Researcher: The target is the PLD phosphodiesterase domain-containing protein from Trueperella pecoris.

Target sequence: MALIKNPVGAAAKAPESLHDISALMRNAKANVRVHTPYLIADQRMYDVLAGAAAQVPTTIFTNSPFNNANVIGAGAFIIQKNKIKKLSADVLLSSKARSYHGKVFTIDDKLIGVGSFNWDMRSAYINSEVMLVERGREFFAANVGKLDFYEADAYQLQRQPDAGTVLSAVKDAGAAVKGAGAQAANRINHAIYSKTALLTLIVTTLYPFRFLF

Starting minibinder: DDSIVVVLFPDGTILAFRVKNGKLRPLVSDDLRRPYRSDSPFTGLTKEERERLLVEVLFDDDV

This is the structural model for those sequences.
Amino acid sequence: MALIKNPVGAAAKAPESLHDISALMRNAKANVRVHTPYLIADQRMYDVLAGAAAQVPTTIFTNSPFNNANVIGAGAFIIQKNKIKKLSADVLLSSKARSYHGKVFTIDDKLIGVGSFNWDMRSAYINSEVMLVERGREFFAANVGKLDFYEADAYQLQRQPDAGTVLSAVKDAGAAVKGAGAQAANRINHAIYSKTALLTLIVTTLYPFRFLF
Amino acid sequence: DDSIVVVLFPDGTILAFRVKNGKLRPLVSDDLRRPYRSDSPFTGLTKEERERLLVEVLFDDDV
Repeated sequence: MALIKNPVGAAAKAPESLHDISALMRNAKANVRVHTPYLIADQRMYDVLAGAAAQVPTTIFTNSPFNNANVIGAGAFIIQKNKIKKLSADVLLSSKARSYHGKVFTIDDKLIGVGSFNWDMRSAYINSEVMLVERGREFFAANVGKLDFYEADAYQLQRQPDAGTVLSAVKDAGAAVKGAGAQAANRINHAIYSKTALLTLIVTTLYPFRFLF
Repeated sequence: DDSIVVVLFPDGTILAFRVKNGKLRPLVSDDLRRPYRSDSPFTGLTKEERERLLVEVLFDDDV
């Protein structure tokens, strides 16, 4: 497979990778899974993920602020936490000690996309990215185990509750039974909120420049 | 094994292949009729044409 690519100039590019991924996700019929090391997004990128989550069960797996190799990524997560919690998607945070660096999405347990695209503004608007998308039972089966490995012990970020207090209570009880992830996710939320003013100051100062990361 | 592989390049080029019995066969889009230029690469597509191509080759079982 030939992956040779001509580098282009430094000017911001049209977000063709984001458009192509959005088109694939709009056509999902069963589910979408996204694995990304960083979630450093603008509203357009969040709208793509929200659109998928509105259509089908959608899971987003990423690093927690504590194992993120990119301090700007950790800070962007803290600043955007409320937007992330409003997604209808299940947001899973890595429990592994090492930072996750995979760049994978799956659609309908049939398509798998791998490449260089992170869910960050640099990948969407600045970098030249290459994506490989494959539809094939054997290829999917060979790769899905890696995704399941990371998700199996991930912490689930608490979503913003739907209307209807009784229904919300049933959902919370179900999440608690589903695993230790609920307890760990609460501790991660507290750690995010209790981060020192220094981290908040650093990230707030650099946040307008998050497209560089 | 029988799979479809699509490569999305940063310059907007799309390559699409069917992989069957270890052999690659370039795909041609029925919706995006292209003169003789190439069986493999799709270049110069509008956003709408890109979506139609991707849906045809990745979601349609009849490719």

Modeller: Every structure here is predicted, and each binding outcome is computed from those structures rather than measured.

Researcher: The first variant is L8F/E51K/L58S. Binder Leu8 touches target Asp20 and Met131, Glu51 touches target Ala23 and forms a salt bridge with Arg26, and Leu58 rests on target Leu111 and Val133. What happens?

Modeller: Predicted binding is much weaker, with no reliable placement of the binder. Reversing a paired charge and removing a hydrophobic contact could both hurt, but the effects cannot be separated. The starting design remains the current lead.

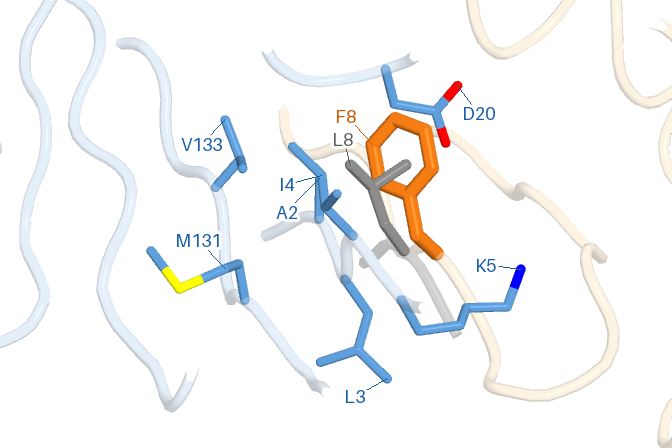
Binder L8F near target Asp20, Met131 and Val133, with the old side chain gray, the new one orange and target residues blue. Dashes in these pictures mark polar contacts in a single prediction; only those that persist from model to model count as bonds in the text.

Researcher: What about L58E/D60E? Besides Leu58's hydrophobic contacts, both old residues hydrogen-bond through their backbones to target Arg135.

Modeller: This gives far weaker predicted binding and an uncertain pose. Glutamate probably suits the target's Leu111 and Val133 poorly, though D60E may contribute.

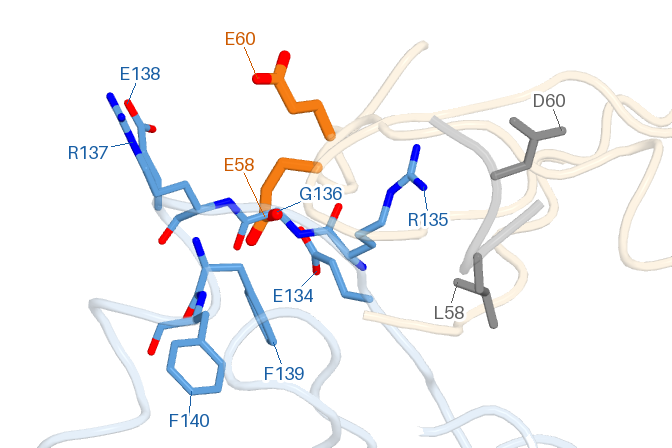
Binder L58E/D60E, overlaid on the earlier pose, near target Glu134, Arg135 and Glu138.

Researcher: V7S replaces a valine in the binder's first strand that only grazes target Val130 and Met131.

Modeller: Predicted binding is about the same, so the current lead stays. Serine brushes target Met131 and Leu132, and binder Pro10 loses contact with target Val130. The valine side chain seems to contribute little.

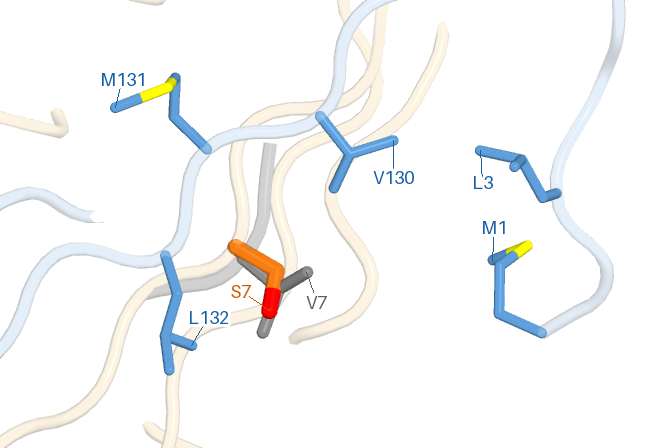
Binder V7S beside target Val130, Met131 and Leu132.

Researcher: And V55K? That valine, in the binder's second helix, lightly touches target Asn27.

Modeller: Predicted binding becomes much weaker, and no dependable pose emerges. So slight an original contact does not explain the loss.

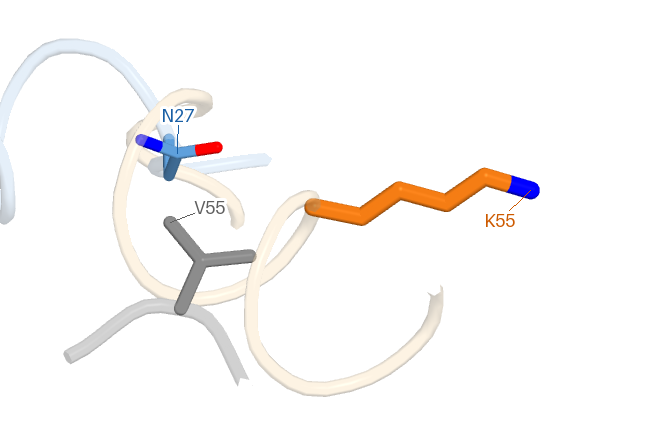
Binder V55K, overlaid on the earlier pose, beside target Asn27.

Researcher: Next is V6M/V57Q. Binder Val6 pairs backbone to backbone with target Val133, while Val57 just reaches target Arg135.

Modeller: The pair makes predicted binding far weaker, leaving the binder's position unclear. Valine favors strands, so methionine might unsettle the pairing, but neither replacement is tested alone.

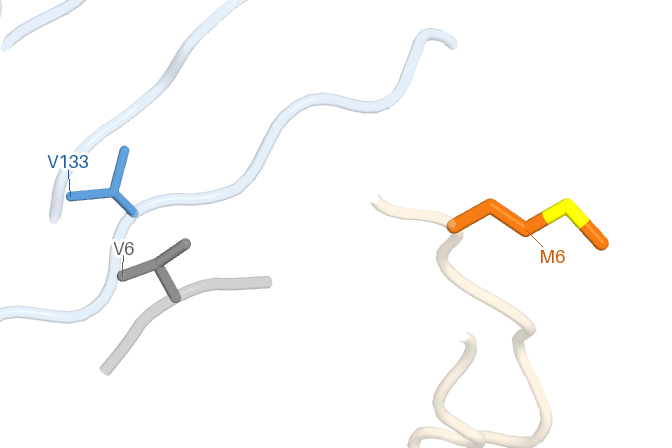
Binder V6M, overlaid on the earlier pose, beside target Val133.

Researcher: How does V5I/F9M/V57D fare? Binder Val5 lies against target Leu132 and Glu134, while Phe9 and Val57 skim target Glu129 and Arg135, respectively.

Modeller: Predicted binding is much weaker, with no trustworthy contacts to read. Like the previous variant, it makes binder position 57 polar, which might disturb the helix, although the strand replacements could also be responsible.

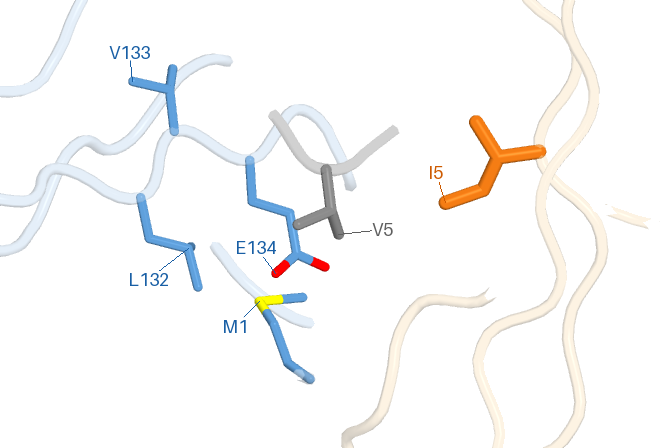
Binder V5I, overlaid on the earlier pose, near target Leu132, Val133 and Glu134.

Researcher: R50K/V55K changes binder Arg50, which forms a salt bridge with target Asp20, along with the valine near target Asn27.

Modeller: Again predicted binding is far weaker and the pose unresolved. V55K does that alone in this background, so this says little about R50K.

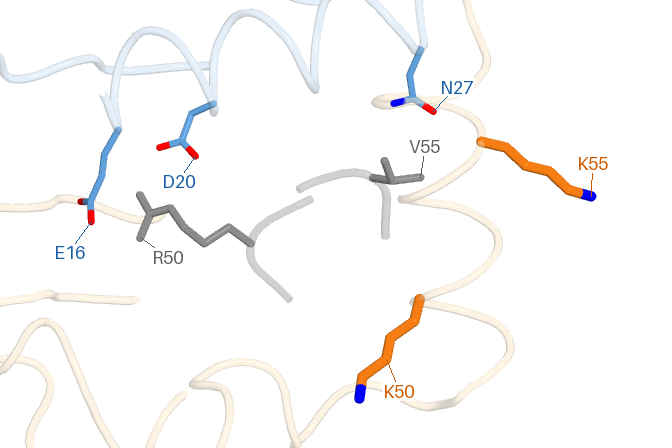
Binder R50K/V55K, overlaid on the earlier pose, near target Glu16, Asp20 and Asn27.

Researcher: What about P10S/R50K? Alongside that same arginine, it replaces a binder loop proline resting on target Ser128, Glu129 and Val130.

Modeller: Predicted binding is stronger, and this becomes the current lead. Binder Ser10 touches target Ser128 and Glu129 and hydrogen-bonds to the Glu129 backbone through both its backbone and its side chain. Binder Lys50 forms a salt bridge with target Glu16. Binder Leu8 and Phe9 gain contacts with target Val133 and Val130, respectively, and a backbone bond to target Arg135 shifts from binder Leu58 to Val57.

Proline lacks a backbone amide hydrogen, so serine plausibly extends the strand pairing, though the gain belongs to both replacements together.

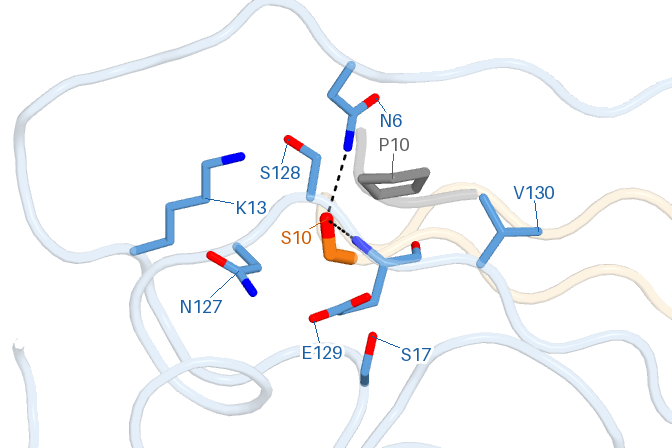
Binder P10S near target Ser128, Glu129 and Val130.

Researcher: L58P replaces the binder leucine now nestled against target Leu24, Leu111 and Val133.

Modeller: It leaves predicted binding much weaker, without a credible pose. Proline probably distorts the helix while removing hydrophobic packing, a loss it would share with the earlier serine and glutamate.

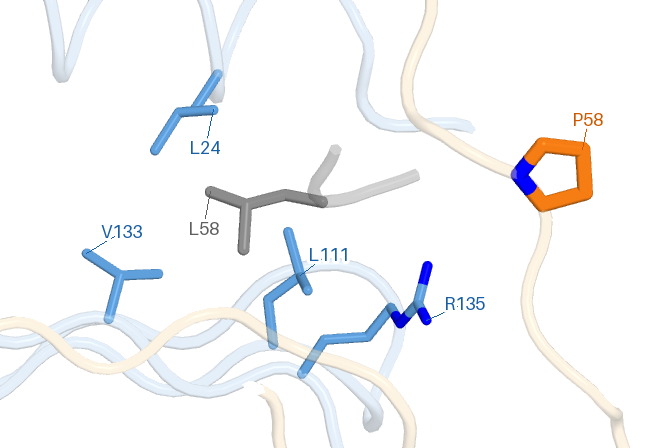
Binder L58P, overlaid on the earlier pose, near target Leu24, Leu111, Val133 and Arg135.

Researcher: And its neighbor, with F59H? Binder Phe59 sits against target Leu24, Asn27, Ile107 and Leu111.

Modeller: Predicted binding is far weaker. Histidine still touches target Asn27 and Leu111 and adds hydrogen bonds to the Leu24 backbone and to Lys110, but loses packing against Leu24 and Ile107. This largely nonpolar patch apparently prefers the bigger, more hydrophobic ring.

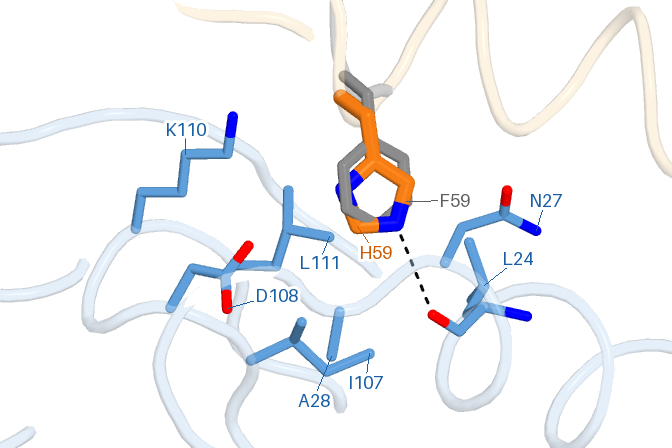
Binder F59H among target Leu24, Asn27, Ile107, Lys110 and Leu111.

Researcher: In I4N/V7F, binder Ile4 both touches target Arg135 and pairs with its backbone, while Val7 has only glancing contact with target Val130 and Met131.

Modeller: Predicted binding is essentially unchanged, and neither replacement is kept. Binder Asn4 retains the backbone bond but loses the packing, while Phe7 settles against target Val130 and Leu132. Binder Val57 loses its bond to target Arg135, and Asp61 its salt bridge to target Lys110. Gains and losses may cancel, or these side chains may matter little.

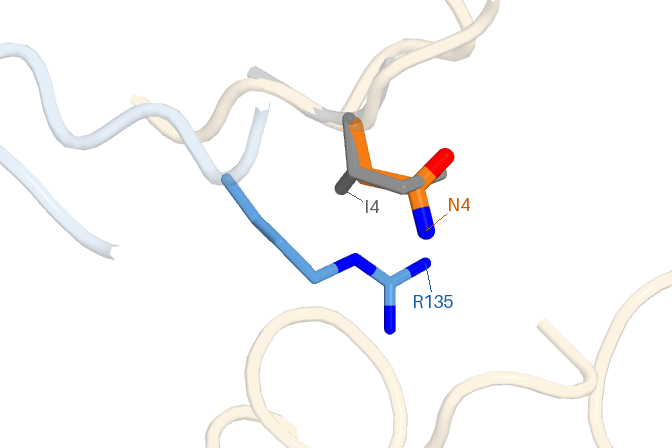
Binder I4N beside target Arg135.

Researcher: Next comes L8Q/S10T/E51D. Binder Leu8 contacts target Asp20, Met131 and Val133, Ser10 bonds to target Glu129, and Glu51 pairs with target Arg26.

Modeller: Much weaker predicted binding follows, and the binder cannot be placed with confidence. Glutamine brings polarity to a packing position, threonine might crowd the loop, and the shorter aspartate may not reach its partner. Any could contribute.

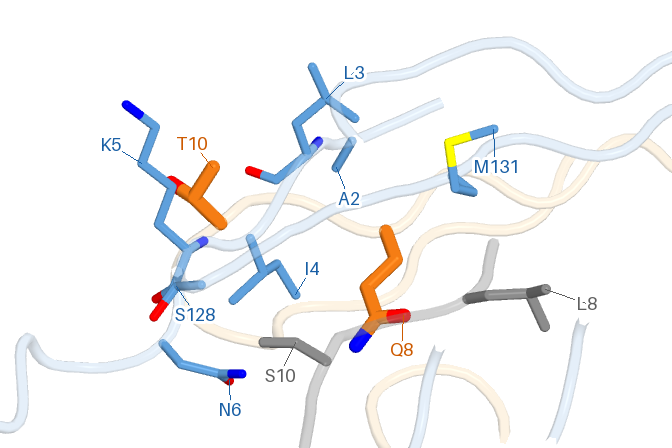
Binder L8Q/S10T, overlaid on the earlier pose, near target Ser128 and Met131.

Researcher: What does K47Y do? Binder Lys47, in the second helix, touches and hydrogen-bonds to target His19.

Modeller: It makes predicted binding stronger and joins the current lead. Tyrosine gives up the hydrogen bond but lies against both Glu16 and His19 of the target, so its broad ring probably covers this helix surface better. Elsewhere, binder Asp1 is no longer close to the like-charged target Glu138, and binder Leu58 loses contact with target Leu24.

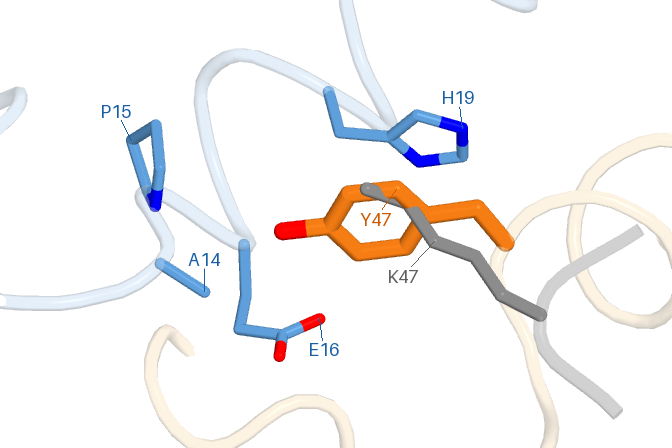
Binder K47Y near target Glu16 and His19.

Researcher: Consider V19R/V55K. Val19, in the binder's second strand, has no consistent target contact, and binder Val55 now rests on target Asn27.

Modeller: Predicted binding is stronger, making this the current lead. Binder Arg19 forms a salt bridge with target Glu134, and Lys55 keeps the contact with target Asn27. Binder Leu58 regains its backbone bond to target Arg135, Ile4 stops packing against that arginine, and Asp1 is again near target Glu138.

Since V55K alone was harmful earlier, the new salt bridge is a plausible source of the gain. However, the background has changed too, so why lysine is now tolerated remains unclear.

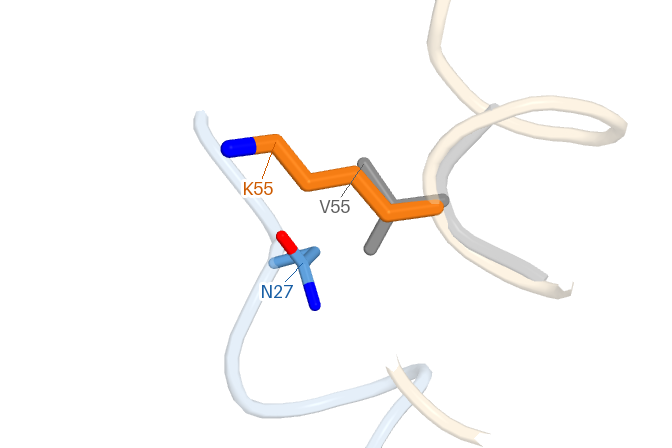
Binder V55K beside target Asn27.

Researcher: How about L8F/Y47D? Binder Leu8 leans on target Asp20 and Val133, and Tyr47 covers target Glu16 and His19.

Modeller: Predicted binding turns far weaker. Binder Phe8 adds packing with target Leu24 and Met131, but Asp47 makes no lasting contact, and binder Lys50 and Leu54 stop packing against target Asp20. Aspartate removes the ring and may be repelled by target Glu16, while the bulkier phenylalanine may displace the binder's helix. Neither effect is isolated.

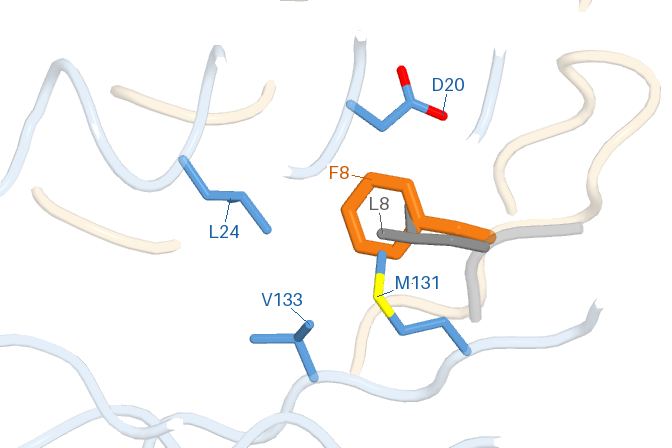
Binder L8F among target Asp20, Leu24, Met131 and Val133.

Researcher: And P35K/Y36F/V63I? Pro35 and Tyr36, in the binder's first helix, make no stable target contact, and binder Val63 grazes target Arg135.

Modeller: The variant has stronger predicted binding and becomes the current lead. Binder Lys35 and Phe36 still have no regular partner on the target, and Ile63 only brushes target Arg135, so the contacts do not explain the gain.

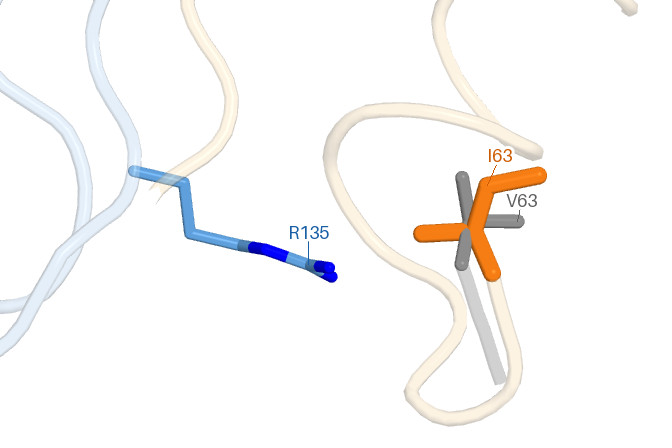
Binder V63I beside target Arg135.

Researcher: Which design is best overall?

Modeller: That one, carrying P10S/V19R/P35K/Y36F/K47Y/R50K/V55K/V63I. Its predicted binding is much stronger than the starting design's, and its interface is modelled with confidence.

Final sequence: DDSIVVVLFSDGTILAFRRKNGKLRPLVSDDLRRKFRSDSPFTGLTYEEKERLLKEVLFDDDI

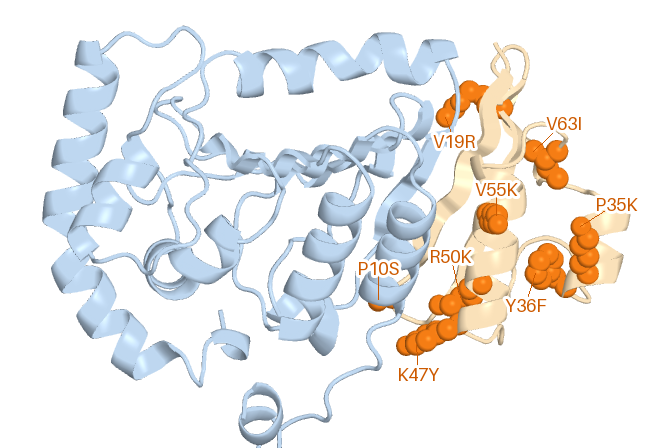
The whole final complex, with the target pale blue, the binder pale orange and side chains that differ from the start as orange spheres.

Researcher: What does this target want from a binder?

Modeller: The predictions favor a paired strand and a closely packed helix. Binder positions 4, 6, 8 and 10 make backbone bonds to target Arg135, Val133, Met131 and Glu129, respectively. The favored strand keeps valines at 5 and 6 and leucine at 8, followed by serine at 10, while positions 4 and 7 appear more tolerant.

On the helix, they favor hydrophobic Leu54, Leu58 and Phe59 over the target patch of Leu24, Ile107, Leu111 and Val133, plus an aromatic Tyr47 against target Glu16 and His19. Complementary charges surround these contacts: binder Lys50 with target Glu16 and Asp20, binder Glu51 with target Arg26, and binder Arg19 with target Glu134. Support for those charges and the strand choices comes from combined replacements.

The predictions argue against proline at binder position 58 and histidine at 59. Less certainly, they disfavor polar residues at 57 or 58, phenylalanine or glutamine at 8, aspartate at 47, and shortening or reversing the charged side chain at 51. Lysine at 55 depends on context, and is favored only in designs that also carry Ser10, Arg19 and Tyr47.